The target is a DUF6482 family protein from Marinobacter, possibly a single domain of it.

Target sequence: MRITLEELRQAANVTIERVDILSLEGQRYMATLYMGGRGQVLSDDHGQTLLFRSSWEIKDTLAVFEPQRLVIIHPSAYNEMIGMDPAPVPPLSIDLQRRKS

Starting minibinder sequence: SYLMRMKSLFKIAVNTGSKEALKEIAAIIKDPEASDDDILKFFDYLLENYPGKSKLIEELIKYINQ

A model of the two together, with the target as the first chain:
């Protein structure tokens, strides 16, 4: 599922419950927005993932929508799932709001 | 600034293997006075400048989440 910034601006009374900020190779960043428990990848008008140069740029771009939580997802969490231990590895993530409590 | 202090501590951890440097970064990140912007810029800096240090970054994240 995908959503554009224009669709967000046109949506009435949208609540962004969480933004997952994922770092990709090549210093590219993408955002997945959780609204009503559904994850939607922030995308351009052509259905392609919208890429940012920094996680801060994502925060700044989405600030007007007042997301409730920002979560940084470390890319090694996805790579480390191939590790030698078969037990599930917890996601390596930082919830910016939770750290303050 | 917190951003500059976190960068300096991470360099120490890379150069010396100091776990105490990583724990100090974690303490800074948990401080309510540390801004979300500084924390985001810090992780952007790590991924840009230390792409080969994912295990050290993982260890830091574990301390943050303790």
């Amino acid at each position: 599922m995908r959503i554009t910034l224009e669709e967000l601006r046109q949506a009435a009374n949208v609540t962004i419950e969480r933004v997952d900020i994922l770092s990709l190779e090549g210093q590219r960043y993408m955002a997945t927005l959780y609204m009503g428990g559904r994850g939607q990848v922030l995308s351009d008008d052509h259905g392609q993932t919208l890429l940012f140069r920094s996680s801060w740029e994502i925060k700044d771009t989405l600030a007007v929508f007042e997301p409730q939580r920002l979560v940084i997802i470390h890319p090694s969490a996805y790579n480390e799932m191939i590790g030698m231990d078969p037990a599930p590895v917890p996601p390596l993530s930082i919830d910016l709001q939770r750290r303050k409590s | 600034s917190y951003l500059m202090r976190m960068k300096s501590l991470f360099k120490i951890a890379v150069n010396t293997g100091s776990k105490e440097a990583l724990k100090e970064i974690a303490a800074i990140i948990k401080d309510p006075e540390a801004s979300d912007d500084d924390i985001l810029k810090f992780f952007d800096y790590l991924l840009e400048n230390y792409p080969g240090k994912s295990k050290l970054i993982e260890e830091l994240i574990k301390y943050i989440n303790q």

Every structure and outcome here comes from prediction, and no affinity has been measured.

Problem: The starting design is the first reference, and its placement on the target is too uncertain to assign contacts to Leu47, in the binder's third helix. Does arginine in place of Leu47 sacrifice predicted binding strength?

Solution: No, predicted strength improves, and this variant becomes the reference. The binder now settles into a definite position, with Arg47 hydrogen bonding to the target's Ser23 and His74. Leucine cannot make such bonds, so they may help fix the orientation.

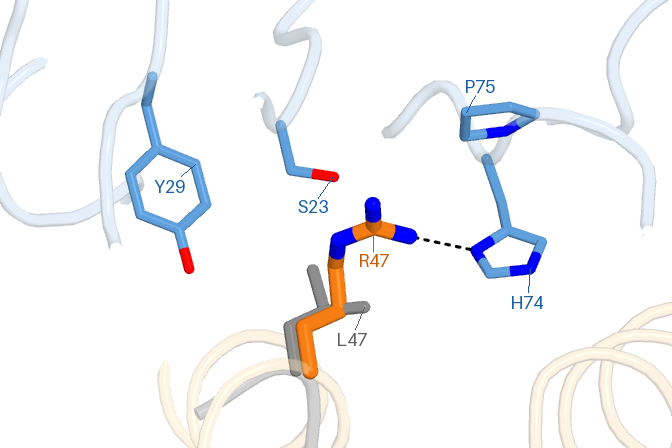
Arginine (orange) in place of Leu47 (gray), with the target's Ser23, Tyr29, His74 and Pro75 in blue. These views use one predicted model apiece and draw its polar contacts as dashes; a bond that most other predictions lack is treated as absent in the text.

Problem: The binder's Ser54, in the fourth helix, grazes the target's His74, Pro75, Ala77 and Glu80. Might a variant with glutamine in place of Ser54 be expected to bind more poorly?

Solution: No, predicted binding is similar, and the reference stays. Glutamine adds only a faint touch on the target's Ser76, while Arg47 loses its hydrogen bond to His74. The extra length seems tolerated but unproductive.

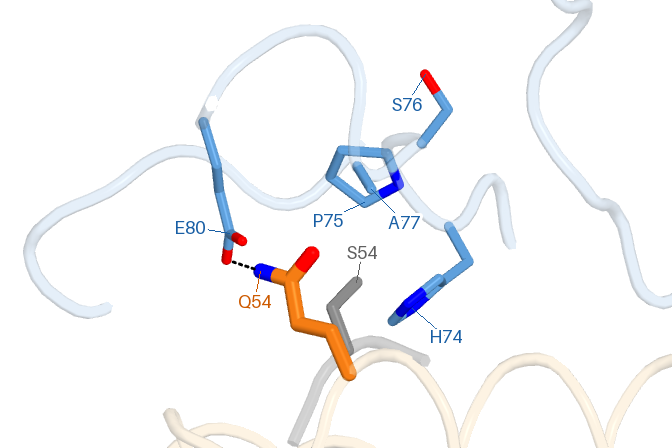
Glutamine in place of Ser54, with the target's His74, Pro75, Ser76, Ala77 and Glu80.

Problem: The binder's Ser8, in the first helix, has no consistent target contact, while Glu48, in the third, rests against the target's Gln27. Is predicted binding impaired by glutamate in place of Ser8 together with aspartate in place of Glu48?

Solution: Yes, it is impaired, and the pair is dropped. The model no longer places the binder reliably. One mutation adds a negative charge and the other shortens an acidic side chain, but their effects cannot be separated.

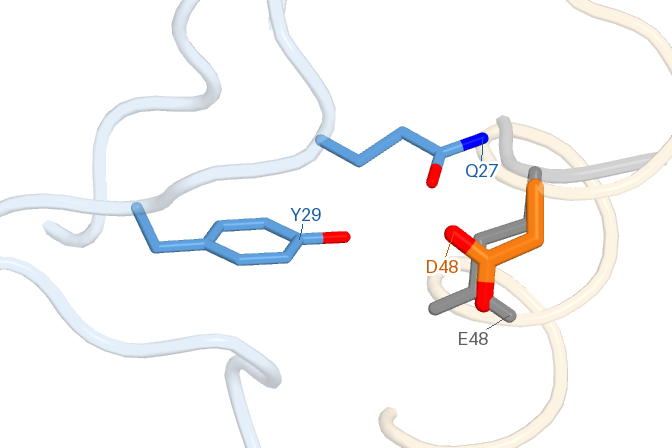
Aspartate in place of Glu48, with the target's Gln27 and Tyr29.

Problem: Ile57, in the binder's fourth helix, lies against the target's His74. What is the computed verdict on tyrosine in place of Ile57: tighter, looser or the same binding?

Solution: Looser, by prediction, so isoleucine stays. No dependable binding arrangement emerges. A large ring with a polar tip may fit poorly where a compact hydrocarbon meets the histidine.

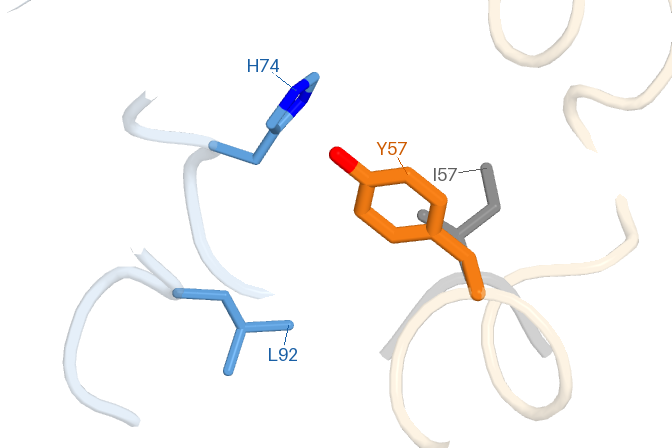
Tyrosine in place of Ile57, with the target's His74 and Leu92.

Problem: Ile39, in the binder's third helix, nestles against the target's Leu96 and Arg99. Should tyrosine in place of Ile39 be considered a predicted gain of binding?

Solution: No, the predicted loss is large, and the mutation is discarded. The binder's position becomes uncertain. Tyrosine may crowd the greasy contact with Leu96 or disturb the binder's own packing.

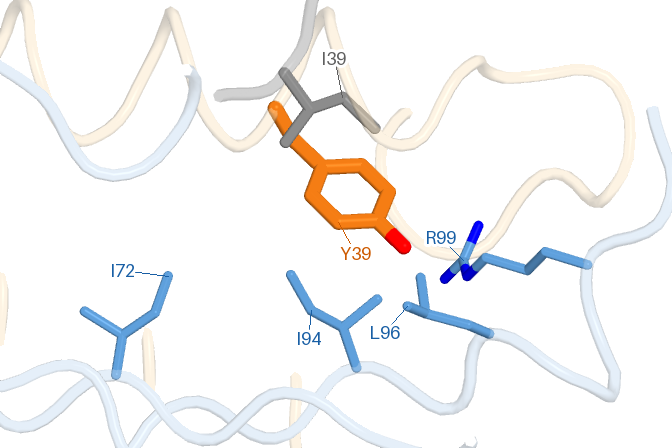
Tyrosine in place of Ile39, with the target's Ile72, Ile94, Leu96 and Arg99.

Problem: Asp44, in the binder's third helix, hydrogen bonds to the target's Tyr29 and to both the side chain and backbone of Ser55, and also contacts Trp56. Does serine in place of Asp44 sacrifice modelled binding strength?

Solution: Yes, a great deal of predicted strength is sacrificed, so aspartate remains. The variant finds no convincing fit. A carboxylate can accept several hydrogen bonds at once, a role that serine's short, neutral side chain probably cannot fill.

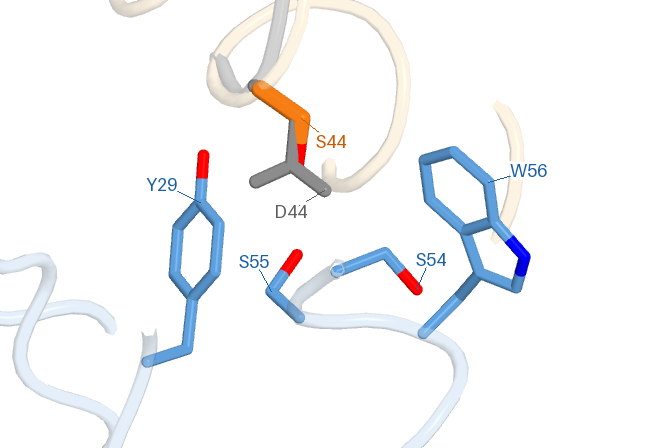
Serine in place of Asp44, overlaid on the earlier design's pose, with the target's Tyr29, Ser54, Ser55 and Trp56.

Problem: Leu40, in the binder's third helix, sits among the target's Ser55, Trp56, Lys59, Ile72 and Leu96, with a backbone hydrogen bond to Ser55. Asn65, in the fourth, hydrogen bonds to the target backbone at Ser93. Might valine in place of Leu40, with aspartate in place of Asn65, be expected to bind more poorly?

Solution: Yes, much poorer binding is expected, and neither mutation is kept. The docking is unresolved. Valine may underfill the pocket, and aspartate lacks asparagine's hydrogen bond donor, so either could be responsible.

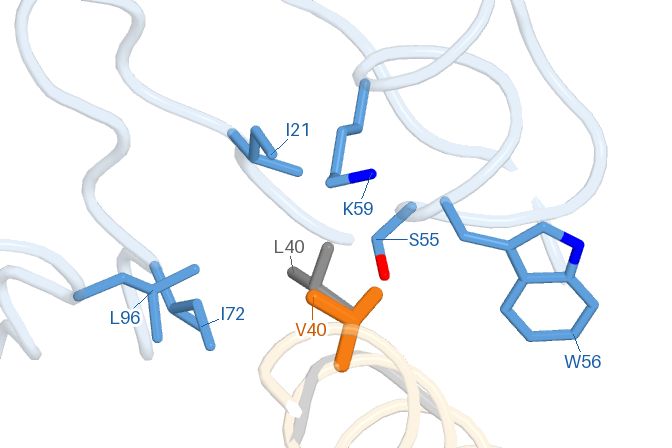
Valine in place of Leu40, overlaid on the earlier design's pose, with the target's Ser55, Trp56, Ile72 and Leu96.

Problem: Pro32 lies in a binder loop and makes no lasting contact with the target. Is computed binding impaired by phenylalanine in place of Pro32?

Solution: Yes, the prediction is weaker, and proline is retained. The complex loses its defined arrangement, which the contacts do not explain. Proline may help shape the loop.

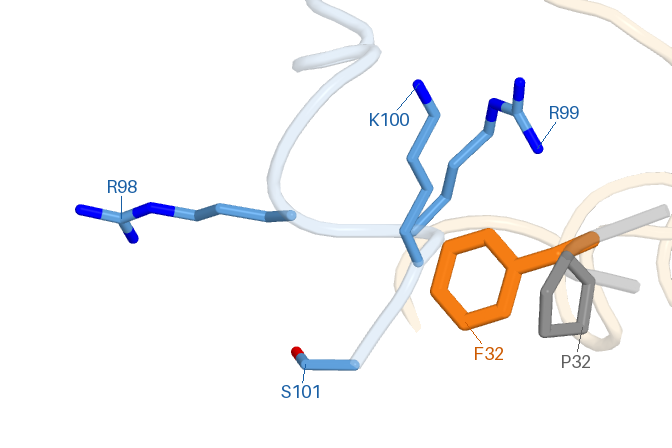
Phenylalanine in place of Pro32, overlaid on the earlier design's pose, with the target's Arg98, Arg99 and Lys100.

Problem: The binder's Leu40 occupies the pocket lined by the target's Ser55, Trp56, Lys59, Ile72 and Leu96. Is isoleucine in place of Leu40 predicted to give tighter, looser or the same binding?

Solution: Looser, in the model, and the reference is unchanged. The binder is no longer placed with confidence. The two residues are equal in size, so shape probably matters: isoleucine, like valine, branches next to the backbone.

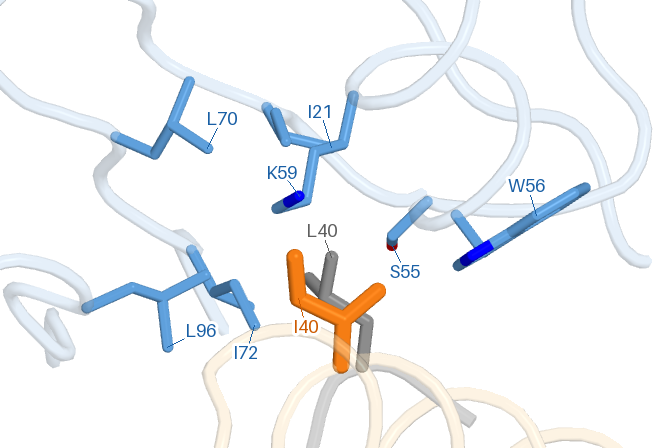
Isoleucine in place of Leu40, with the target's Ile21, Trp56, Lys59, Ile72 and Leu96.

Problem: In the binder's third helix, Phe43 leans on the target's Ile72 and Ile94, and Glu48 on Gln27. Should tyrosine in place of Phe43, with aspartate in place of Glu48, count as a predicted gain of binding?

Solution: Yes, the predicted gain is large, and both mutations enter the reference. Tyr43 hydrogen bonds to the target's Ser23 and His74 and lies against Tyr29 and Ile72, while Asp48 still meets Gln27. Asp44 gains a hydrogen bond to the target backbone at Trp56, although the binder's Asp36 loses a salt bridge to Lys100. The new hydroxyl plausibly suits this partly polar surface, but neither mutation is tested alone.

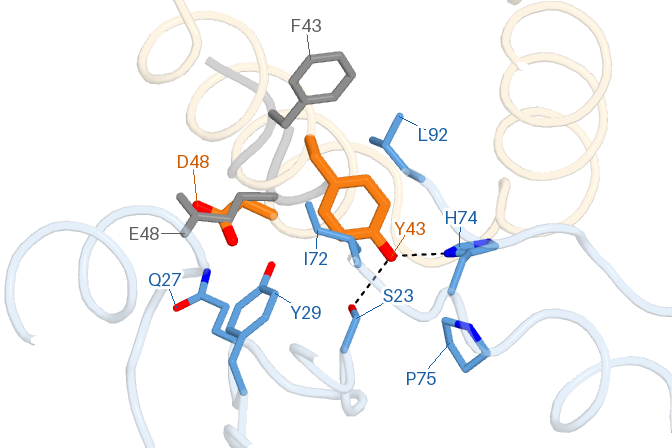
Tyrosine in place of Phe43 and aspartate in place of Glu48, with the target's Ser23, Gln27, Tyr29, Ile72 and His74.

Problem: The binder's loop residue Pro32 now brushes the target's Arg98, and Asp44 hydrogen bonds to Tyr29, Ser55 and the backbone of Ser55 and Trp56. Does valine in place of Pro32, with serine in place of Asp44, sacrifice predicted strength?

Solution: Yes, predicted strength falls sharply, and the pair is set aside. No trustworthy complex forms in the model. Serine alone is very costly in the earlier trial, so it could account for this, leaving valine's effect unknown.

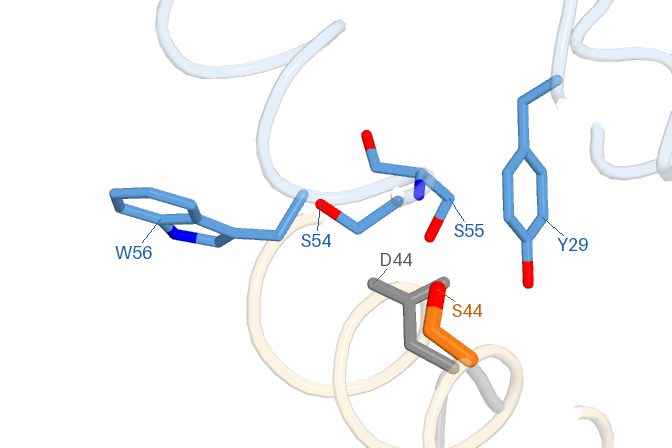
Serine in place of Asp44, overlaid on the earlier design's pose, with the target's Tyr29, Ser54, Ser55 and Trp56.

Problem: Asp31, in the same binder loop, only skims the target's Arg98. Might asparagine in place of Asp31 be expected to bind more poorly?

Solution: No, it is predicted to bind better and becomes the reference. Asn31 has no regular target contact, so the effect appears indirect. Elsewhere, Asp48 trades its contact with the target's Gln27 for a salt bridge to Arg53, and Arg47 gains contact with Tyr29 and a backbone hydrogen bond to Gln27. Asn65 loses a hydrogen bond to the target backbone at Pro91. Why removing the charge causes these shifts is unclear.

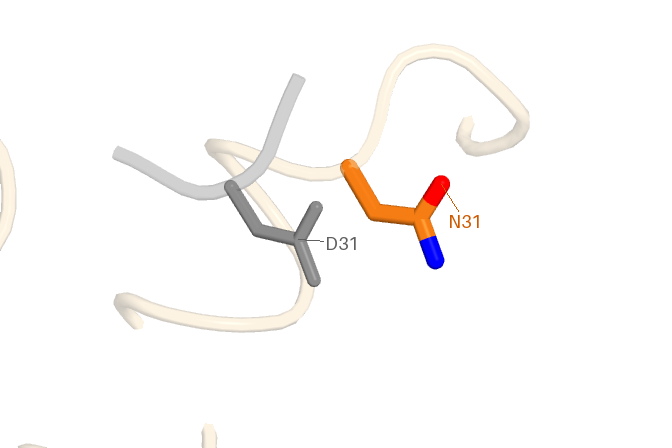
Asparagine in place of Asp31, with no target residue near enough to be drawn.

Problem: Pro51, in the loop between the binder's third and fourth helices, lightly touches the target's Gln27. Is modelled binding impaired by histidine in place of Pro51?

Solution: Yes, severely in the prediction, so proline stays. His51 makes no persistent target contact. The salt bridge from Asp48 to the target's Arg53 disappears, as do the hydrogen bonds from the binder's Ser54 to His74. Proline's rigidity may hold the flanking helices in position.

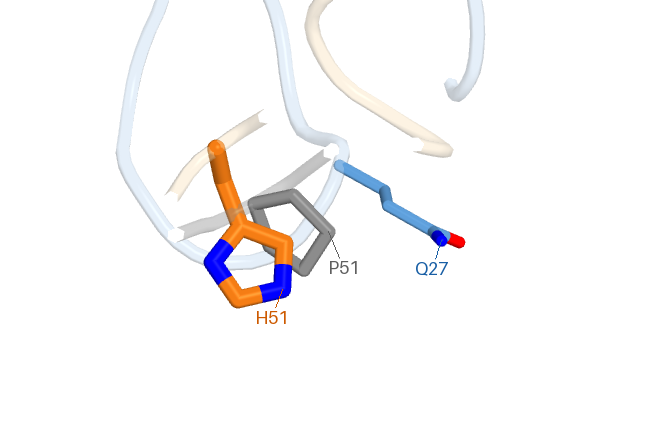
Histidine in place of Pro51, with the target's Gln27.

Problem: The binder's Asp48 pairs with the target's Arg53, and Ile57 rests on His74. What is the predicted verdict on glutamate in place of both Asp48 and Ile57: tighter, looser or the same?

Solution: Far looser, as computed, and both mutations are dropped. Glu48 returns to the target's Gln27 without the salt bridge, while Glu57 still contacts His74. Tyr43 loses its hydrogen bond to the target's Ser23, and Arg47 loses those to Leu24 and Gln27. The longer acid at 48 or the new charge at 57 could each unsettle this network.

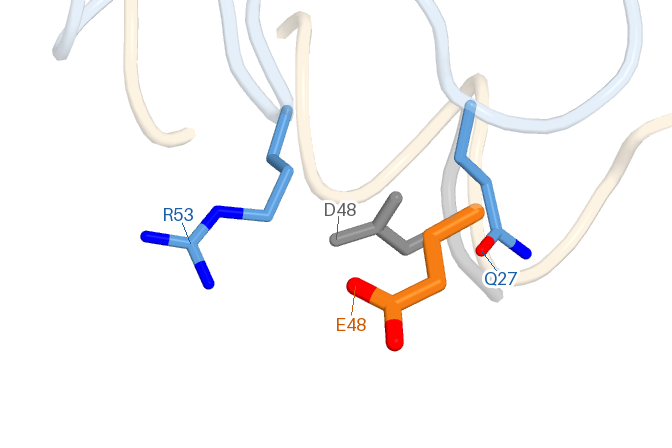
Glutamate in place of Asp48, with the target's Gln27 and Arg53.

Problem: The binder's Leu40 fills its pocket between the target's Ser55, Trp56, Lys59, Ile72 and Leu96, and neighboring Lys41 lies along Trp56. Should phenylalanine in place of Leu40, with glycine in place of Lys41, be considered a predicted gain of binding?

Solution: No, it loses predicted binding, and the reference holds. Phe40 additionally reaches the target's Ile21 and Leu70 but gives up the backbone hydrogen bond to Ser55. Gly41 leaves Trp56 behind. The ring may be too bulky, or glycine may weaken the helix; this trial cannot distinguish them.

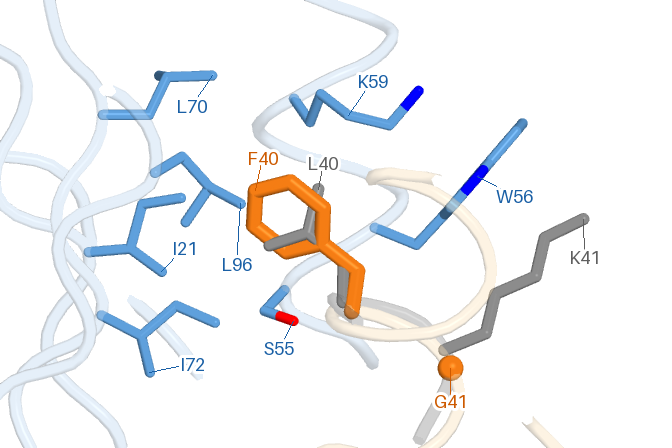
Phenylalanine in place of Leu40 and glycine in place of Lys41, with the target's Ile21, Ser55, Trp56 and Leu70.

Problem: The binder's Asp44 still hydrogen bonds to the target's Tyr29, Ser55 and Trp56. Does threonine in place of Asp44 sacrifice computed binding strength?

Solution: Yes, the computed loss is large, and aspartate is kept. The binder's placement again becomes uncertain. As with serine, a single hydroxyl seems unable to replace the carboxylate.

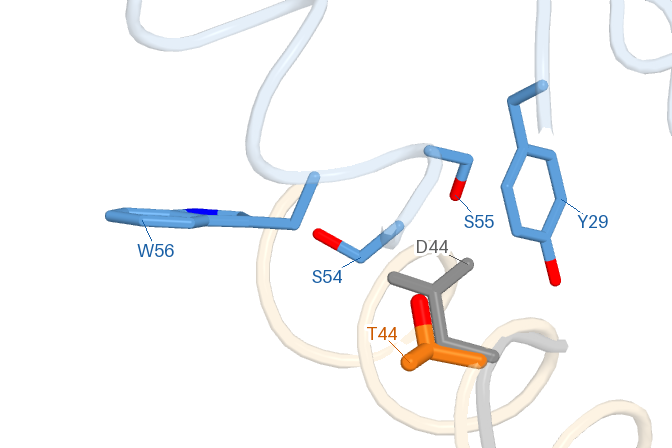
Threonine in place of Asp44, overlaid on the earlier design's pose, with the target's Tyr29, Ser54, Ser55 and Trp56.

Problem: Glu58, in the binder's fourth helix, hydrogen bonds to the target backbone at Ala77 and sits against Leu92. Might proline in place of Glu58 be expected to bind more poorly?

Solution: Yes, far poorer binding is expected, and the mutation is not adopted. Pro58 only grazes the target's His74 and Leu92. Asp48 loses its salt bridge, Arg47 its contact with Tyr29, and the binder's Ser54 its backbone hydrogen bond to His74. Proline removes the carboxylate and probably distorts the helix too.

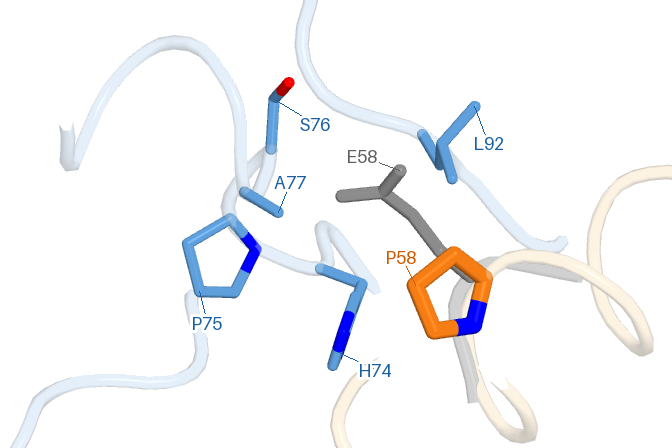
Proline in place of Glu58, with the target's His74, Ala77 and Leu92.

The best design overall carries Asn31, Tyr43, Arg47 and Asp48. It has a confidently modelled interface and is predicted to bind far better than the start.

Final sequence: SYLMRMKSLFKIAVNTGSKEALKEIAAIIKNPEASDDDILKFYDYLRDNYPGKSKLIEELIKYINQ

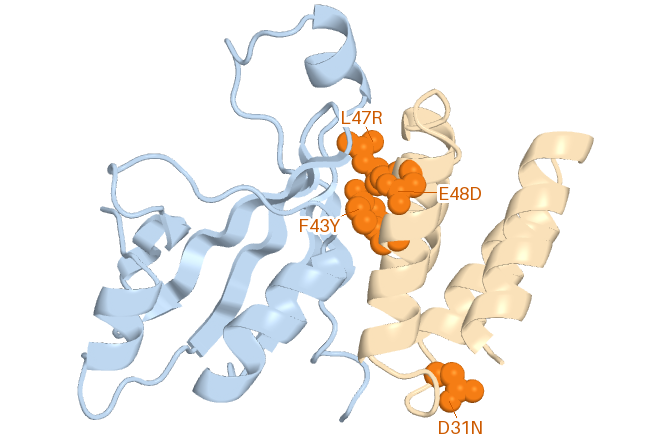
The whole final complex, with the target pale blue, the binder pale orange and side chains that differ from the start as orange spheres.

The predictions favor a binder whose third helix combines close nonpolar packing with a polar network. They favor leucine at 40, against the target's Trp56, Ile72 and Leu96, isoleucine at 39, beside Leu96, and aspartate at 44, bonded to Tyr29, Ser55 and Trp56. Arginine at 47 and tyrosine at 43 supply hydrogen bonds around the target's Ser23 and His74, while aspartate at 48 meets Arg53, though the last two mutations are only tested in combinations. In the fourth helix, the model favors Ile57 against the target's His74 and Glu58 reaching Ala77. In the binder's loops, it prefers neutral asparagine at 31 and proline at 32 and 51.

The predictions argue against small hydroxyl side chains at 44, branching next to the backbone at 40, tyrosine at 39 or 57, and proline at 58. They also suggest care with loop residues, which can alter the modelled interface while hardly meeting the target.